# Reading a nanobody interface on a Paramecium RING protein

The starting design is a 122-residue nanobody that sits across helices, loops and short strands of its target, a RING-type domain-containing protein from Paramecium. The target sequence shown may be only one domain of that protein.

Target: MIQIVEERSEGQQSQQFGIDEAISRRWDEVANQLRQEIQQLERQMWQNNVDRMFQKGNGVPKKYLQKLKQMKMGKSNRQCSICCNQFEKDELIIQLPCKHIYHKFCVESWLQNSTKCPNCRADVLEELRGLEK

Starting nanobody: QVQLQESGGGLVQAGGSLRLSCAASGNTRNVLIMGWYRQAPGKEREFVAGIIGNFLTNYADSVKGRFTISRDNAKNTVYLQMNSLKPEDTAVYYCAVTLVNRRTGRLVPLYWGQGTQVTVSS

Structure prediction before any mutation:
């Protein structure tokens, strides 16, 4: 007795392929969400550690840091003395009340731990307080 | 696109000294803050020392007075001089950096090197 059984593999493969695609897309979505959440946690952990590393009450309080206006750099041969890189066009910079210029995040990090301009040692906090009236 | 390479670890007797180095390579223009963390077996990774520019330093209380961080901005290299080492300093030491996109202002989260083992025998 001979029995020939042929599975309809094409229909099953097409249906299984569709299910596999849906499962794969769902896992990709979960993986992306987890990656984003991990990245956000890592950013928060690093920021907390940076704040703890350099927060001793020696710097410019956050409310005054927020008063520093950011600008975009034009063409320049000048350099940021904190990171020692030349400014490039369209980079975010801050000019301190003493008129010295730095990359935004370089000087914001510096001022969390010092009230003084890195170049001339002018007291940035004192100057910003003088503008409050 | 920034690669970190730690070196200088090894085995040393208590009371001894080691100097760790971490060289950043690749697109190093965006490096803002450099530092060191460590992780002993079975423990959480902990902060050791950090530096902004080549002036502003900070240290964990457990290493103050014994460890010194310094940085060569031109070489994008940070150093950790470890003196008066104790067995409890045994750990994998990781170089860490904060990057910034200077056109958008966004901080890129902490990047770690591969680590270098420091073992302090009693």
């Amino acid at each position: 007795m001979i029995q020939i059984v042929e599975e309809r593999s094409e229909g099953q493969q097409s249906q299984q392929f569709g299910i596999d695609e849906a499962i794969s897309r769902r896992w990709d979505e979960v993986a992306n969400q987890l990656r984003q959440e991990i990245q956000q946690l890592e950013r928060q952990m690093w920021q907390n550690n940076v704040d703890r590393m350099f927060q001793k009450g020696n710097g410019v309080p956050k409310k005054y840091l927020q008063k520093l206006k950011q600008m975009k750099m034009g063409k320049s041969n000048r350099q940021c003395s904190i990171c020692c890189n030349q400014f490039e066009k369209d980079e975010l910079i801050i000019q301190l009340p003493c008129k010295h210029i730095y990359h935004k995040f370089c000087v914001e990090s510096w001022l969390q731990n010092s009230t003084k301009c890195p170049n001339c040692r002018a007291d940035v906090l004192e100057e910003l307080r003088g503008l409050e009236k | 696109q920034v690669q970190l390479q730690e070196s200088g670890g090894g085995l040393v007797q208590a009371g001894g000294s080691l100097r760790l180095s971490c060289a950043a390579s690749g697109n190093t223009r965006n490096v803002l803050i450099m530092g060191w963390y460590r992780q002993a077996p079975g423990k959480e990774r902990e902060f050791v020392a950090g530096i902004i520019g080549n002036f502003l330093t900070n240290y964990a209380d457990s290493v103050k007075g014994r460890f010194t961080i310094s940085r060569d901005n031109a070489k994008n290299t940070v150093y950790l001089q470890m003196n008066s080492l104790k067995p409890e300093d045994t750990a994998v030491y990781y170089c860490a950096v904060t990057l910034v996109n200077r056109r958008t202002g966004r901080l890129v989260p902490l990047y770690w090197g591969q680590g270098t083992q420091v073992t302090v025998s009693s």

Residues are numbered sequentially along each chain, with no antibody numbering scheme. The nanobody's CDR1 and CDR3 reach the target's acidic E88 and E91 and its aromatic F105. CDR2 lies against the target's M53, F54 and W110, while framework residues touch its W46, N49 and M53.

All structures and outcomes here are model predictions, and none has been checked by experiment. Each variant is built on the working design, the best so far, and compared with it.

## The CDR2 and CDR3 loops

What happens with L56→G in the nanobody's CDR2? The variant scores below the starting design, which stays the working design. Leucine rests against the target's W110 and N113, whereas the glycine variant has no reliably predicted placement. Glycine removes the side chain and loosens the backbone, and either could contribute.

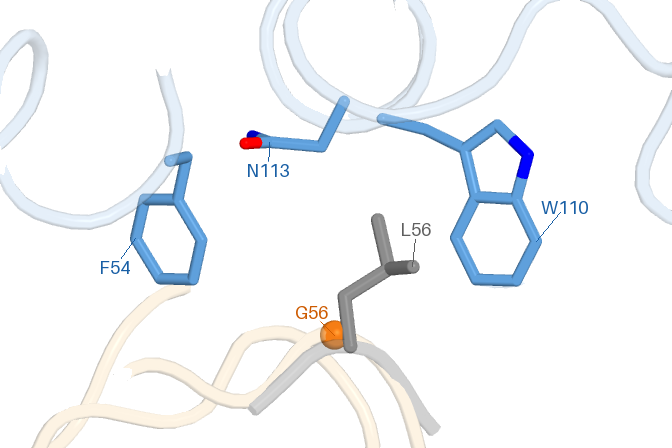
L56→G laid onto the earlier pose near target F54, W110 and N113, with the old side chain gray, the new one orange and target residues blue. Dashes in these pictures mark polar contacts in a single prediction; the text follows the consensus of the predictions, so the two can differ.

How does R102→Y in CDR3 fare? It scores above the starting design and becomes the working design. Tyrosine keeps arginine's packing against the target's E91 and H103 and its backbone hydrogen bond with L92, giving up a hydrogen bond to H103 but reaching C106. Elsewhere, nanobody I33 meets target F105, and nanobody F55 meets target I82. A flat ring plausibly fills this partly nonpolar site better than a flexible, charged chain.

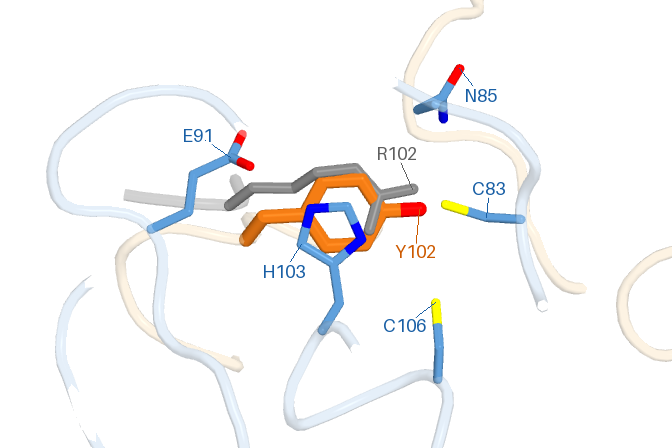
R102→Y beside target C83, N85, E91, H103 and C106.

Does L107→E, also in CDR3, help or hurt? This variant scores below the working design. Leucine touches the target's V50 and F105, while glutamate retains only F105. Nanobody I33 also loses that ring, though new contacts form with target F54 and N85. The likely cost is placing a charge, which prefers water, against a hydrophobic patch.

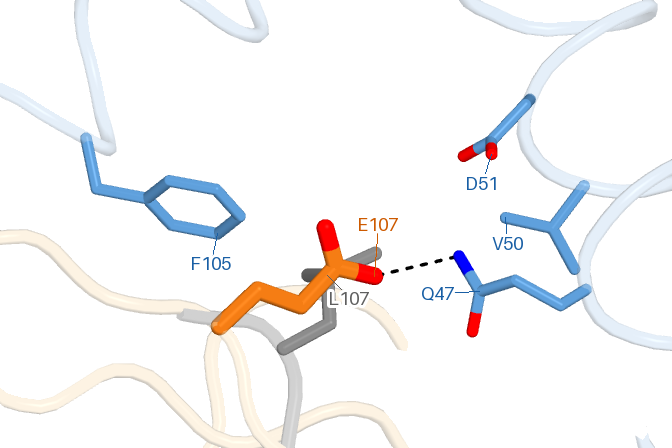
L107→E among target Q47, V50, D51 and F105.

What about the CDR3 pair R103→L/L107→I? Together they score below the working design. Arginine's salt bridge with target E88 and hydrogen bond to the K89 backbone disappear, leaving leucine against D90 and E91. Isoleucine at 107 keeps target F105 but trades V50 for E42 and W46. Losing charge pairing is a plausible cause, although this variant alone cannot separate the mutations.

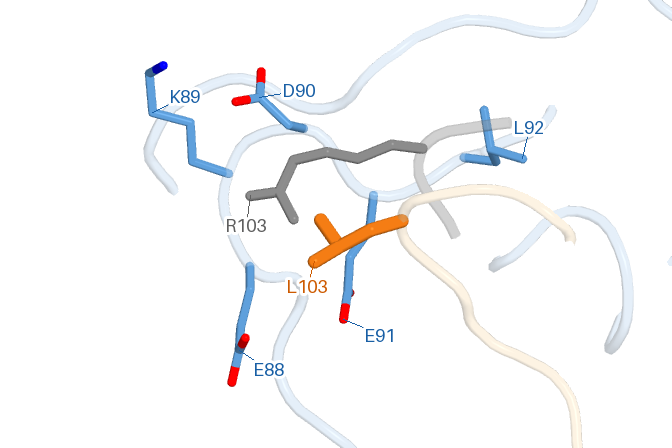
R103→L, from the paired variant, beside target E88, K89, D90, E91 and L92.

## From CDR1 across to CDR2

What does R29→L do in CDR1? The result falls far below the working design. Arginine forms salt bridges with the target's E88 and E91 and hydrogen bonds to its N85 and Q86. With leucine, the model cannot place the nanobody with confidence. A hydrocarbon side chain cannot pair with acids, so the arginine probably helps anchor the whole interface.

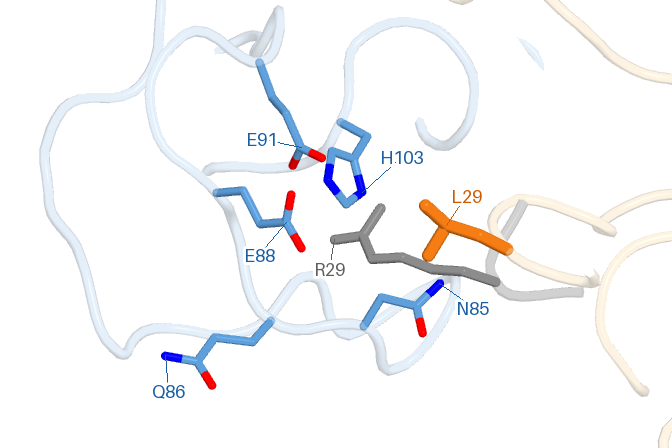
R29→L laid onto the earlier pose near target N85, Q86, E88, E91 and H103.

How is G50→Y received at the base of CDR2? It scores far below the working design. Glycine only grazes the target's M53, and the tyrosine variant has no dependable pose. There may be no room for a ring here, either against the target or within the nanobody. A residue with little contact can still matter by being small.

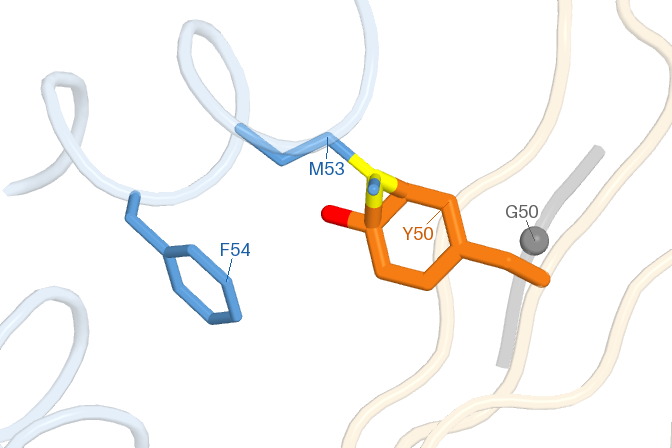
G50→Y next to target M53 and F54.

Where does L56→H leave the design? The variant lands below the working design. There, leucine packs against target N113; histidine keeps that contact and adds a hydrogen bond to it, while framework F47 loses target M53. A hydrogen bond at an interface replaces bonds to water, so it may gain too little to offset lost packing.

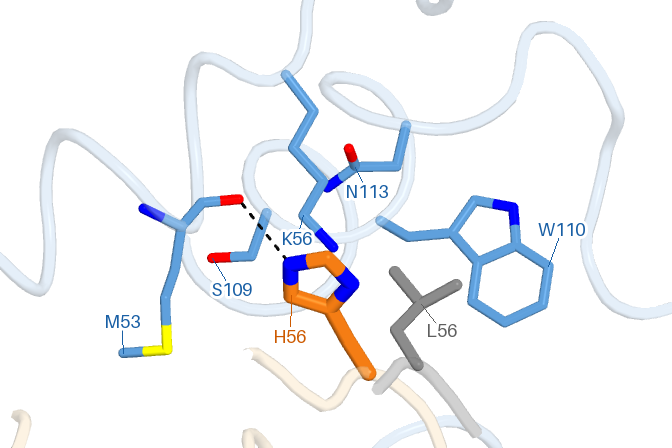
L56→H near target M53, K56, S109, W110 and N113.

## CDR3 and the target's acidic edge

What happens when R103→L is made alone? It scores far below the working design. Again the salt bridge with target E88 and the hydrogen bond to the K89 backbone give way to packing on D90 and E91. This isolates the mutation and suggests that the acidic edge needs a positive, hydrogen-bonding partner. The earlier pair fell less, so L107→I may have cushioned the loss in that setting.

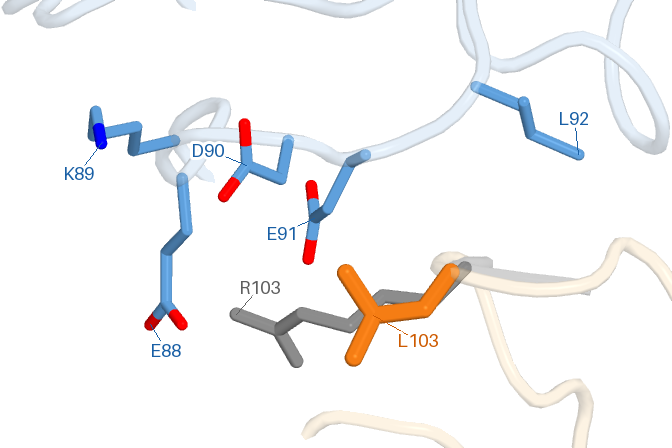
R103→L on its own beside target E88, K89, D90, E91 and L92.

## CDR2 and neighbouring loops

How does L56→F compare? Phenylalanine scores below the working design's leucine. It touches target W110 as well as N113, but nanobody I33 loses target F105 and nanobody F55 loses target I82. The larger ring may gain its local contact by unsettling the fit elsewhere.

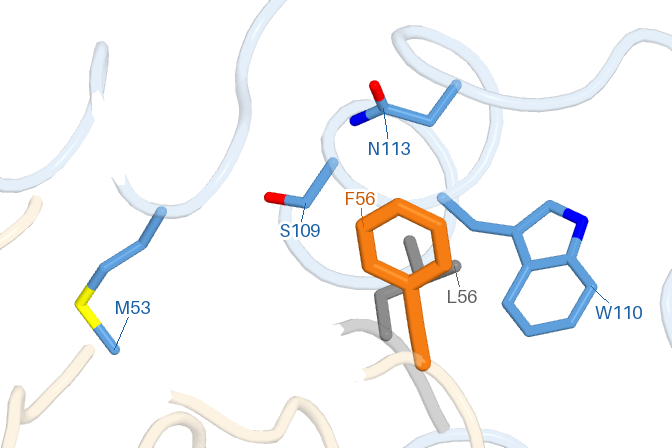
L56→F near target M53, S109, W110 and N113.

And the CDR2 combination L56→N/N58→R? This pair comes in below the working design. Position 56 exchanges packing on target N113 for a hydrogen bond to the S109 backbone. Arginine at 58 keeps target M53 and also lies against R52, which brings like charges together. Either repulsion or the loss of leucine could be responsible.

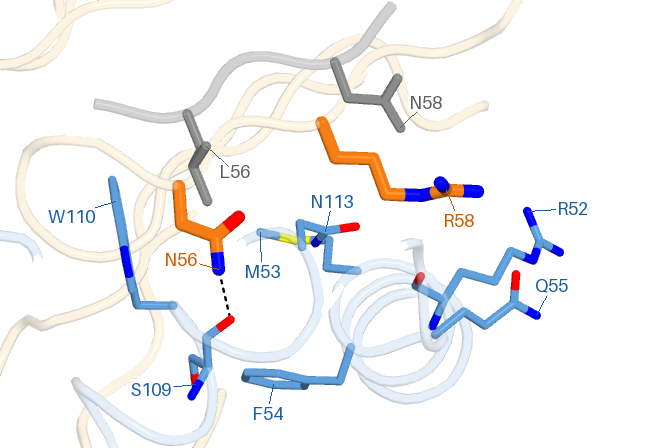
L56→N/N58→R with target R52, M53, F54, S109, W110 and N113.

Does the conservative V31→I in CDR1 make a difference? It scores below the working design. Neither valine nor isoleucine makes a lasting contact with the target, so the contacts do not explain the drop.

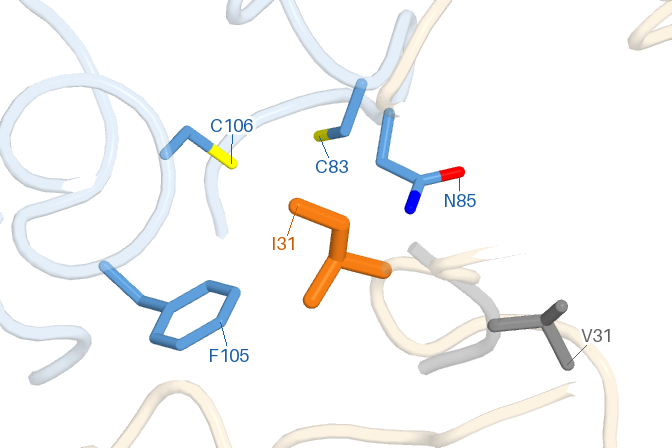
V31→I near target C83, N85, F105 and C106, with the old nanobody laid onto the new pose.

What comes of N58→S/G105→S, spanning CDR2 and CDR3? The variant scores above the working design, and both mutations are carried forward. Asparagine at 58 only packs on target M53, whereas serine also hydrogen-bonds to its backbone and touches F54. At nanobody position 105, glycine's glancing contacts become packing on target K104 and a hydrogen bond to the target's F105 backbone. Nanobody T98 also gains a hydrogen bond to target W46. Small hydroxyl side chains can reach backbone groups without crowding, which may suit both sites, but neither mutation can be credited alone.

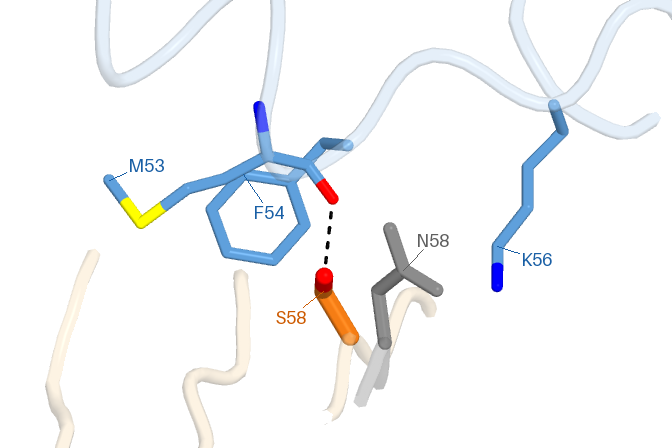
N58→S, from the paired variant, beside target M53, F54 and K56.

How does F55→I in CDR2 turn out? It ends up below the working design. Phenylalanine covers the target's I82, S109 and W110, and isoleucine loses S109. Nanobody L32 and Y102 gain contacts with target cysteines, evidently without making up the difference. The broad ring may simply suit this surface better than a compact, branched chain.

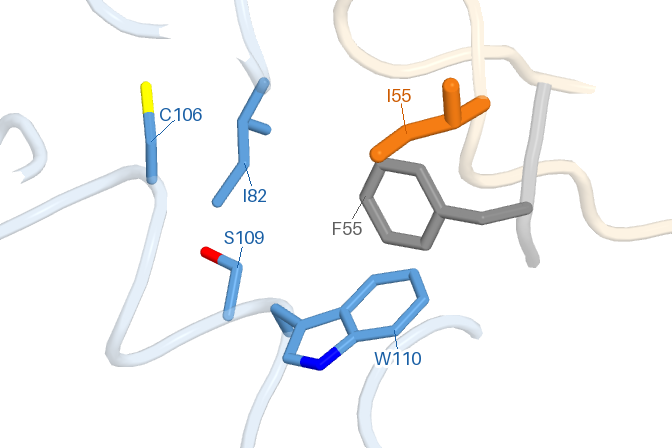
F55→I among target I82, C106, S109 and W110.

## Around the target's F105 and M53

What is the effect of V100→P/Y102→P in CDR3? The pair scores far below the working design. Valine packs on target F105, while tyrosine packs on E91 and H103 and makes a backbone hydrogen bond with L92. With the prolines, no trustworthy pose emerges. Proline restricts the backbone and lacks an amide hydrogen, so it could disrupt both the loop's shape and its pairing with the target's strand. The mutations' separate shares are unknown.

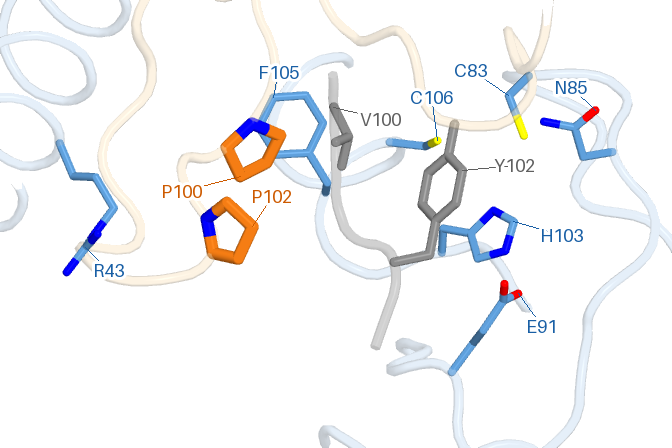
V100→P/Y102→P laid onto the earlier pose near target C83, N85, E91, H103, F105 and C106.

Where does L32→F in CDR1 land? It scores above the working design and takes its place. Leucine touches only target F105, while phenylalanine also reaches V50, C83 and C106. The pose shifts: nanobody V31 gains a backbone hydrogen bond to target N85, nanobody I33 moves from target F105 to M53, and framework Y37 leaves target W46 and hydrogen-bonds to R52. The ring probably fills a hydrophobic hollow that leucine only partly occupies.

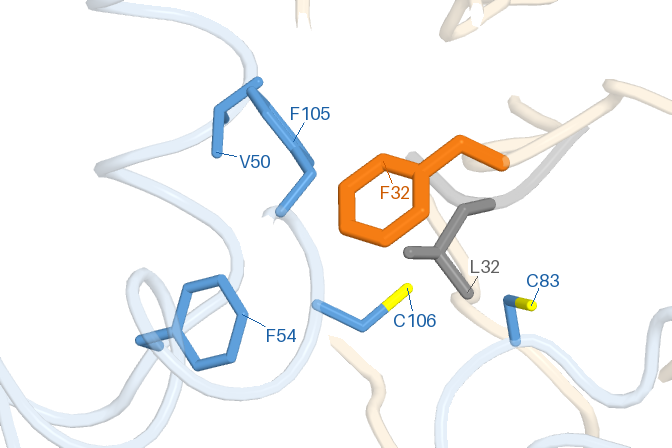
L32→F among target V50, F54, C83, F105 and C106.

What does S58→D bring to CDR2? The variant scores far below the working design. In the shifted pose, serine hydrogen-bonds to the target's R52 backbone and packs on M53. Aspartate keeps M53 but replaces that hydrogen bond with a salt bridge to R52. Meanwhile nanobody F32 loses target V50, Y37 loses its bond to target R52, and I52 loses target I82. The charge pair may come at the expense of the surrounding fit.

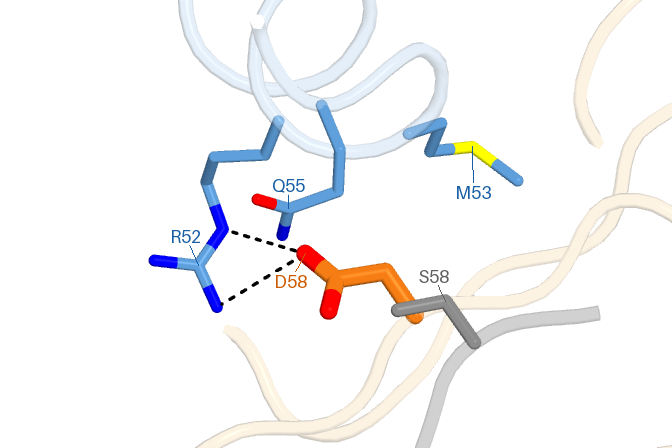
S58→D beside target R52, M53 and Q55.

## What this surface asks of a binder

The best design overall carries L32→F/N58→S/R102→Y/G105→S. It scores far above the starting design, and its interface is predicted with confidence.

Final nanobody: QVQLQESGGGLVQAGGSLRLSCAASGNTRNVFIMGWYRQAPGKEREFVAGIIGNFLTSYADSVKGRFTISRDNAKNTVYLQMNSLKPEDTAVYYCAVTLVNYRTSRLVPLYWGQGTQVTVSS

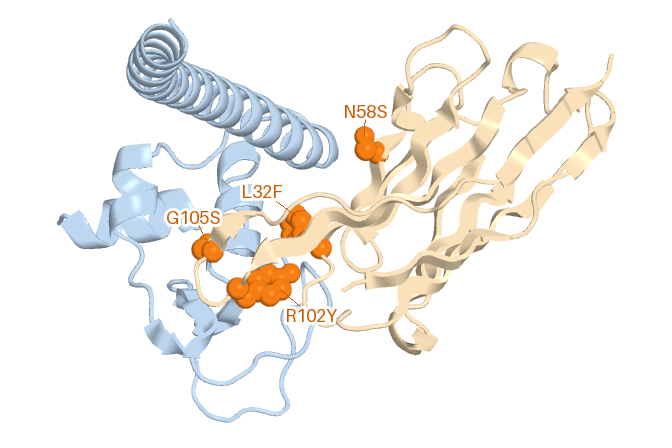
The final complex, with the target pale blue, the nanobody pale orange and side chains that differ from the start as orange spheres.

The predictions favor arginines at nanobody positions 29 and 103, facing the target's acidic edge around E88 and E91. They also favor aromatic rings at 32, against target V50, C83, F105 and C106, and at 102, against target H103 and its neighbours, with the backbone bond to L92 preserved. Leucine is preferred at nanobody 107, on the target's V50 and F105, and at 56, near its W110. Phenylalanine at 55 and valine at 31 both outscore isoleucine. Serines at 58 and 105, favored as a pair, supply hydrogen bonds to the target's backbone.

The predictions argue against trading either arginine for leucine, adding bulk at nanobody 50, putting prolines at both 100 and 102, or placing an acid at 58 or 107. On this target, a new hydrogen bond or salt bridge is not enough for a better prediction when the packing around it is lost.